The starting design was a 126-residue nanobody that sat against a lipoyl-binding domain-containing protein from Bacteroidota, holding it mainly through CDR2. Every structure and effect described here was predicted, with no input from measured binding.

The target sequence was MFIIDNTEYRTTLSAKYLKRKPYIIKNPKMLLAFMPGNIEEICVKKNDLVKMGEKLLVLEAMKMKNEILSPFDGKIKQVLVNKNDKVVKSQLLIELQ

The nanobody began as QVQLVESGGGLVQAGDSLRLSCAASGRTSSIELVAWFRQAPGKEREFVAAIMWYQPIVYYADSVRGRFTISKDNAKNTVNLRMNSLKSEDTAIYYCAAIVELTEEGLQEPGYYDYWGQGTQVTVSS

Predicted complex (target, then binder):
């Protein structure tokens, strides 16, 4: 996502100076719970191949069934939750590879 | 700071499909979630579907689940709503809206949305 480069073309820094600015590394391979909730459904298992946009699981939060989709074509490295689990914000749910 | 512009509305027949687009501009990096709402004549604005801006997480109202698909265009700051199997009750003005600070509440409540488009009319005739 945050590629660099740098966004001093889009911010005030060049790539040479990125060490000064705190950088946030979002790992798209780690799918985290965006909010506390309950795991309603798990659609995949370890080693499944998935396509971008494919539904991986359903998290019930905010009284809604939130469908969490794969961000890219990939393979399921591990599934760290089970149906009916309660999860907290930022809990790792699925890891992709 | 954020502008939202809807397009793709029109007159169609029941059973048809239609695709709405919401183009976002301005400080789009601040957006956390974009939703579609709709308002039929004489009714309150109601939630249709939403998508997280930075994560592939989607939400649907029960009345449209299975018929509508919300997605975000990887190349652009555009959120799309593909509407299949349209019914006369889907007739409404469809609005795109954005939240810059998502909370655990209010996803379905219009009052929690920071920015709104001007709307696009969808009319479904029998």
């Amino acid at each position: 996502m945050f590629i660099i480069d740098n966004t001093e073309y889009r911010t005030t820094l060049s790539a040479k100076y990125l060490k000064r600015k705190p950088y946030i590394i979002k790992n798209p391979k780690m799918l985290l719970a965006f909010m506390p909730g309950n795991i309603e459904e798990i659609c995949v298992k370890k080693n499944d191949l998935v396509k971008m946009g494919e539904k991986l699981l359903v998290l019930e939060a905010m009284k809604m069934k939130n469908e969490i989709l794969s961000p890219f074509d990939g393979k399921i490295k591990q599934v760290l939750v089970n149906k009916n689990d309660k999860v907290v914000k930022s809990q790792l749910l699925i890891e992709l590879q | 700071q954020v502008q939202l512009v809807e397009s793709g509305g029109g007159l169609v027949q029941a059973g048809d499909s239609l695709r709405l687009s919401c183009a976002a501009s301005g400080r789009t990096s601040s957006i956390e979630l974009v939703a579609w709402f709709r308002q039929a004549p004489g009714k309150e604005r109601e939630f249709v579907a939403a998508i997280m801006w930075y994560q592939p997480i989607v939400y649907y109202a029960d009345s449209v689940r299975g018929r509508f698909t919300i997605s975000k265009d990887n190349a652009k700051n555009t959120v799309n709503l593909r509407m299949n199997s349209l019914k006369s009750e889907d007739t409404a003005i469809y609005y795109c809206a954005a939240i810059v600070e998502l909370t655990e509440e209010g996803l379905q409540e219009p009052g929690y949305y920071d920015y709104w488009g001007q709307g696009t009319q969808v009319t479904v005739s029998s």

With each chain numbered sequentially, rather than by an antibody scheme, the binder's CDR2 ran along a target strand. Its Pro56 and Val58 made backbone hydrogen bonds to target Leu69 and Glu67, while framework Arg65 formed a salt bridge with that same glutamate. Binder Met52, Ile57 and Tyr59 gathered around target Phe34, and CDR3 rested on target Met35, Met62 and Met64. Each step mutated the best design so far, the parent sequence, and was judged against it.

The first step, p.Val58Lys/p.Leu102Val, gave a poorer predicted binder. Val58 had lain against target Glu67 and Leu69, whereas Leu102 in CDR3 had no steady partner. The variant could not be placed with confidence. Lysine might seem a natural match for Glu67, but it may have supported the strand pairing less well than compact valine.

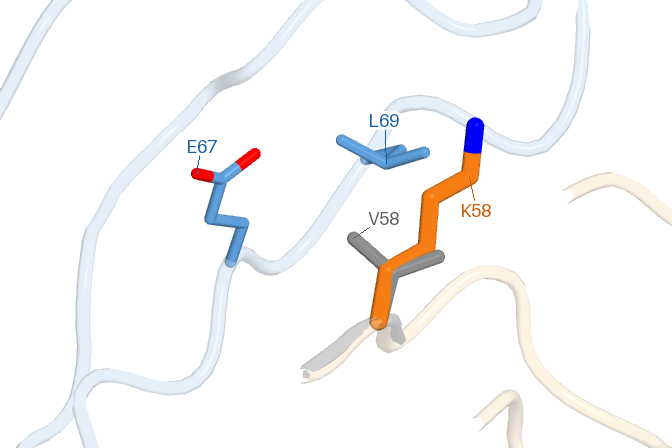
Binder p.Val58Lys, laid onto the earlier design's pose, with the old side chain gray, the new one orange, and target Glu67 and Leu69 blue. Dashes in these pictures mark polar contacts in a single prediction; the description keeps to bonds found in a majority of the models.

Next, p.Tyr54His/p.Leu107Phe was expected to reduce affinity. Tyr54 in CDR2 had only grazed target Lys26, while Leu107 in CDR3 had nestled against Met62 and Met64. No reliable pose emerged. A rigid ring may have fitted those methionines badly, although the histidine could also have been responsible.

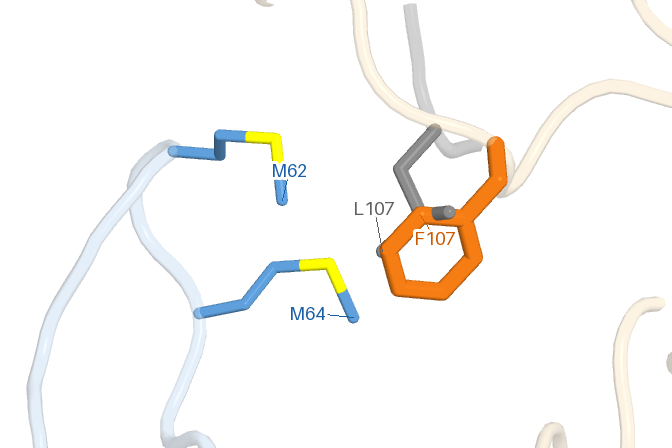
Binder p.Leu107Phe beside target Met62 and Met64.

The pair p.Tyr59Phe/p.Val100Glu was predicted to stabilize the complex, and both mutations entered the parent sequence. Phe59 kept the tyrosine's contacts with target Phe34, Met62 and Asn66 and added Met64. Shedding a hydroxyl plausibly suited this greasy patch. Position 100 in CDR3 had no steady contact before or after, though an indirect contribution remained possible.

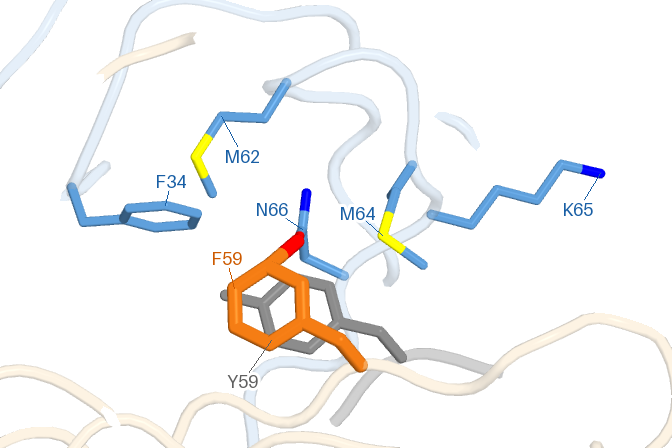
Binder p.Tyr59Phe among target Phe34, Met62, Met64 and Asn66.

With p.Gln55Leu/p.Leu102Val came a far better predicted binder, which became the parent sequence. Leu55 in CDR2 brushed target Phe34, much as glutamine had. Position 102, which by then lay against Met62, traded that for a light touch on Met35. Leucine may have been a more suitable neighbor for an aromatic ring, but the contacts hardly explained so large a gain. The valine's presence here also pointed suspicion at Lys58 in the first step.

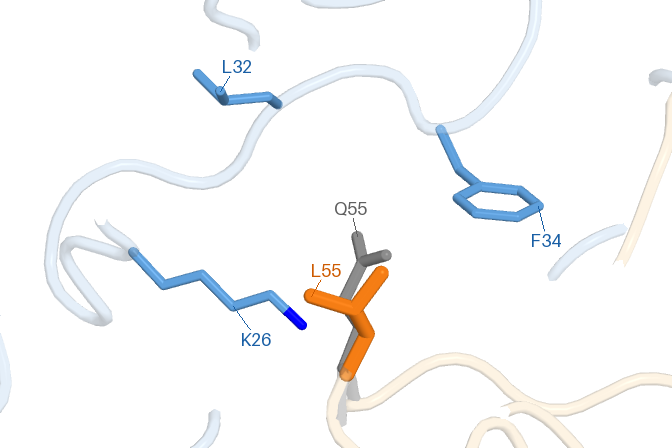
Binder p.Gln55Leu near target Lys26, Leu32 and Phe34.

Then p.Ser30Arg/p.Val58Thr was predicted to destabilize the complex severely. Ser30 in CDR1 had made no lasting contact, whereas Val58 lay within the strand pairing, and the variant had no dependable pose. Threonine has nearly valine's shape, so its hydroxyl may have been unwelcome beside target Leu69.

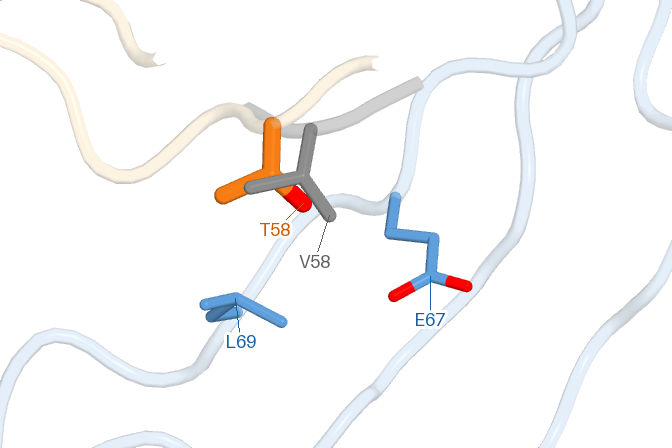
Binder p.Val58Thr beside target Glu67 and Leu69.

Predicted affinity was essentially unchanged by p.Ile57Val/p.Thr103Ser, and the parent sequence stayed. Ile57 had pressed against target Phe34 and Ile68, but the shorter valine only skimmed Asn66, Glu67 and Ile68. Ser103 in CDR3 kept threonine's faint contact with Met35 and Met62. Elsewhere, binder Tyr54 picked up target Pro22 and binder Glu104 picked up Pro36, perhaps offsetting the looser fit.

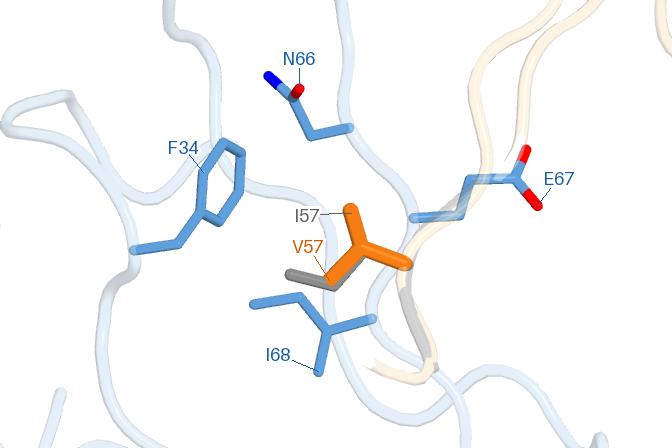
Binder p.Ile57Val with target Phe34, Asn66, Glu67 and Ile68.

A sharp reduction in affinity was expected from p.Val58Thr/p.Thr103Ala. Thr103 had been only marginally in touch with target Met35 and Met62, yet the model again failed to settle on a pose. Thr58 had now fared badly with different partners, making it the likelier cause.

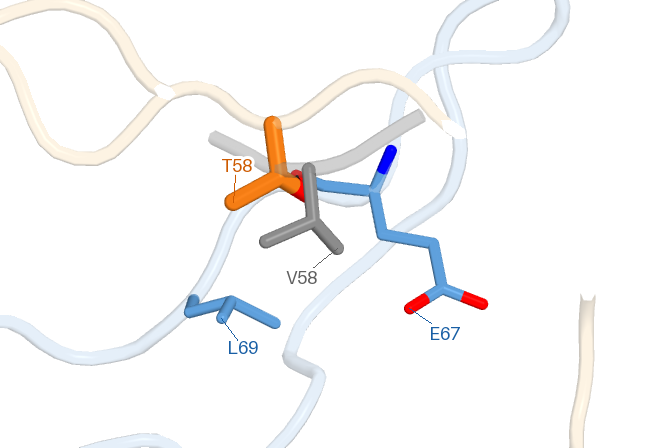
Binder p.Val58Thr next to target Glu67 and Leu69.

The variant p.Val58Leu/p.Glu104Val was a much poorer predicted binder, with no trustworthy placement. Leucine kept position 58 hydrophobic, but it is longer and lacks the beta branch that favors a strand. The other mutation replaced a CDR3 glutamate that had rested on target Met35, so either could have done the damage.

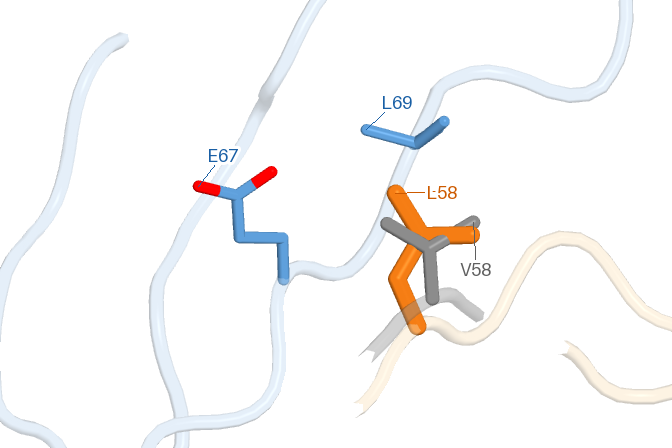
Binder p.Val58Leu beside target Glu67 and Leu69.

For p.Ile57Leu/p.Gln108Lys, the prediction was a strongly destabilized complex. Ile57 had sat against target Phe34 and Ile68, and Gln108 in CDR3 against Met64, but the variant's position was left uncertain. Unlike the earlier valine, leucine removed the beta branch at 57, while lysine brought charge to a nonpolar contact. Both were plausible liabilities.

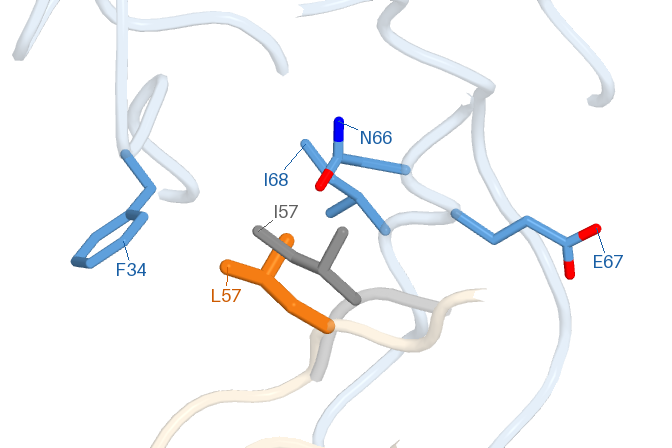
Binder p.Ile57Leu with target Phe34, Asn66, Glu67 and Ile68.

After that, p.Glu32Tyr/p.Pro56Tyr was expected to reduce affinity greatly. In CDR1, Tyr32 grazed target Tyr23 and Phe34, where glutamate had had no steady partner. Tyr56 kept the backbone bond and packing with Leu69, but exchanged Pro71 for the target's Met52 and Gly53. Proline's rigidity may have mattered more to CDR2 than this added reach.

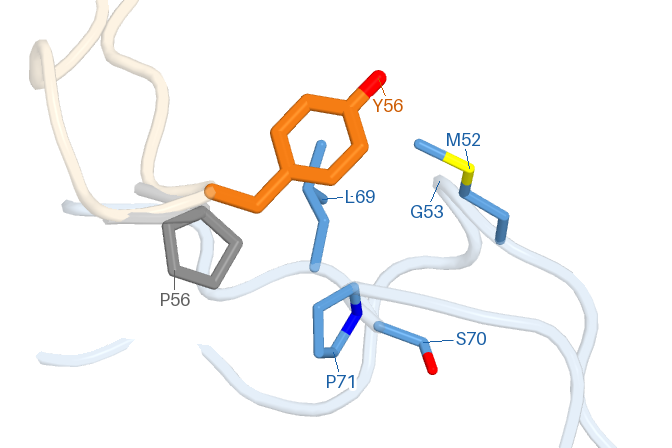
Binder p.Pro56Tyr among target Met52, Gly53, Leu69 and Pro71.

Shortening CDR3 side chains with p.Glu104Ser/p.Gln108Asn produced a far poorer predicted binder. Ser104 still lay on target Met35, but Asn108 scarcely reached Met64, which glutamine had packed against. The longer polar side chains may have been useful for their carbon stems, which can cover a methionine while leaving the tips in water.

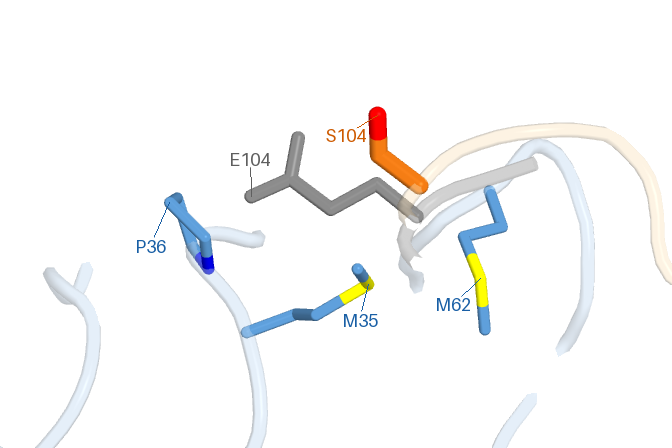
Binder p.Glu104Ser near target Met35, Pro36 and Met62.

The complex was predicted to be heavily destabilized by p.Arg27Asp/p.Leu55Asn. Position 27 in CDR1 made no steady contact with either side chain, and Asn55 lost leucine's light touch on target Phe34. This fitted a preference for a nonpolar residue at 55, although the charge reversal at 27 could not be discounted.

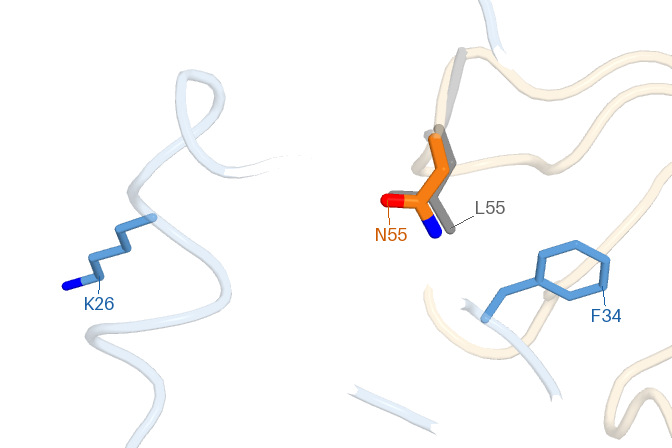
Binder p.Leu55Asn near target Lys26 and Phe34.

Combining p.Pro56Lys/p.Val58Ile was expected to reduce affinity drastically. The original residues had supplied the backbone bonds to target Leu69 and Glu67, and without them no convincing pose was found. Isoleucine retained the beta branch but added bulk, and lysine removed proline's constraint. Their effects could not be separated.

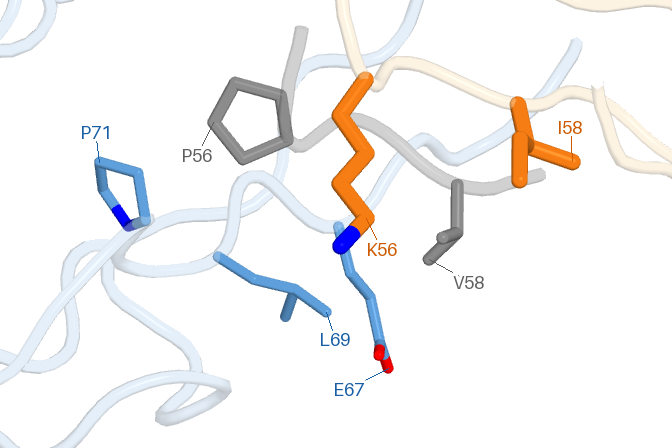
Binder p.Pro56Lys/p.Val58Ile along target Glu67, Leu69 and Pro71.

In the next step, p.Arg27Leu/p.Glu105Asp was expected to enhance affinity, and both mutations joined the parent sequence. Leu27 lightly touched target Arg20, where arginine had made no steady contact, and binder Ile57 gained packing on Asn66. Position 105 in CDR3 remained without a regular partner. Removing positive charge near Arg20 might have helped, but Asp27 had also done that in a losing variant, so the cause stayed unclear.

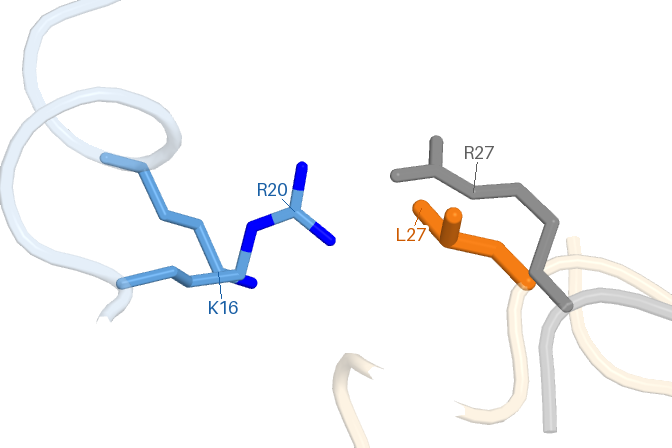
Binder p.Arg27Leu near target Lys16 and Arg20.

A much poorer predicted binder resulted from p.Thr103Val/p.Gln108Lys. Val103 lost threonine's slight contact with target Met35 and Met62, while Lys108 still lay against Met64. These small shifts did not explain the drop, though Lys108 had now appeared twice in badly ranked variants. Its charge may have been unfavorable near target Lys63.

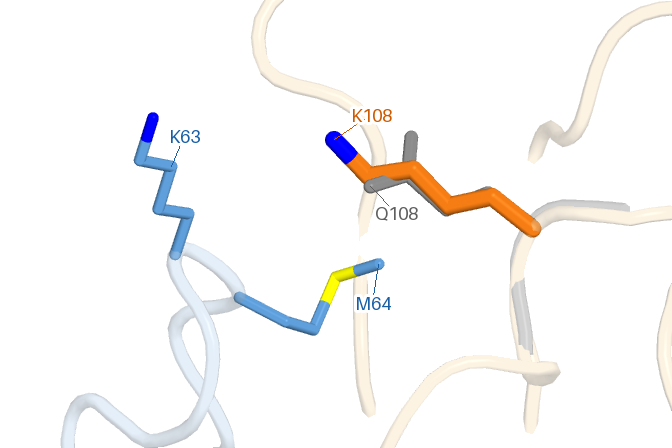
Binder p.Gln108Lys beside target Lys63 and Met64.

With p.Tyr54Met/p.Phe59Leu, predicted stability stayed about level, and the parent sequence was kept. Met54 gave up the packing that tyrosine by then made on target Tyr23, and Leu59 held Met64 and Asn66 but lost Met62. Binder Ile57 gained target Ile68 and binder Val102 gained Met62, while binder Arg65 lost its packing on target Lys65. The gains and losses seemed to balance.

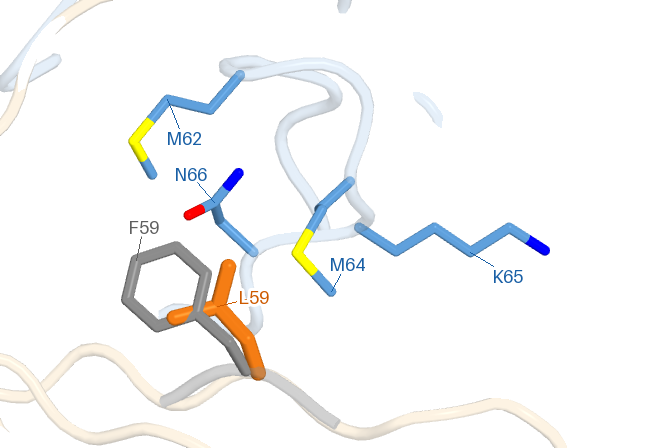
Binder p.Phe59Leu among target Met62, Met64, Lys65 and Asn66.

The best design overall therefore carried p.Arg27Leu/p.Gln55Leu/p.Tyr59Phe/p.Val100Glu/p.Leu102Val/p.Glu105Asp. It was a far better predicted binder than the starting nanobody, with a confidently modelled interface in which Leu55 and Val102 both rested against target Phe34.

Its sequence was QVQLVESGGGLVQAGDSLRLSCAASGLTSSIELVAWFRQAPGKEREFVAAIMWYLPIVFYADSVRGRFTISKDNAKNTVNLRMNSLKSEDTAIYYCAAIEEVTEDGLQEPGYYDYWGQGTQVTVSS

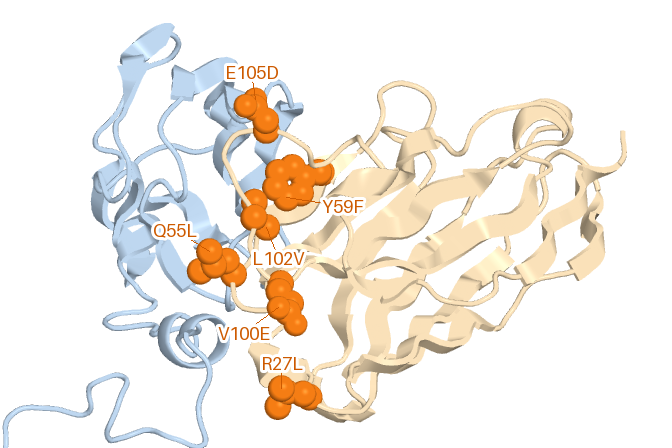
The whole final complex, with the target pale blue, the binder pale orange, and side chains that differ from the start as orange spheres.

So what did this target want? The predictions favored, above all, a CDR2 backbone paired with target Glu67 and Leu69, with rigid proline at binder position 56, a beta-branched hydrophobic residue at 57 and valine at 58. Binder Tyr60 and the Arg65 salt bridge accompanied that pairing at Glu67, though neither was varied.

They also favored nonpolar cover for the neighboring surface. Binder Met52, Leu55, Ile57 and Val102 surrounded target Phe34, while Phe59 and Leu107 covered Met62 and Met64, with leucine apparently tolerable at 59. Framework Phe47 and long, neutral Gln108 also met Met64, and Glu104 lay across Met35 and Pro36.

Because mutations always came in pairs, the warnings remained inferences. The predictions argued against replacing Pro56 or Val58, even with close relatives of valine, and against lysine or a shorter side chain at 108. More tentatively, they disfavored a polar residue at 55, leucine at 57 and an aromatic ring at 107.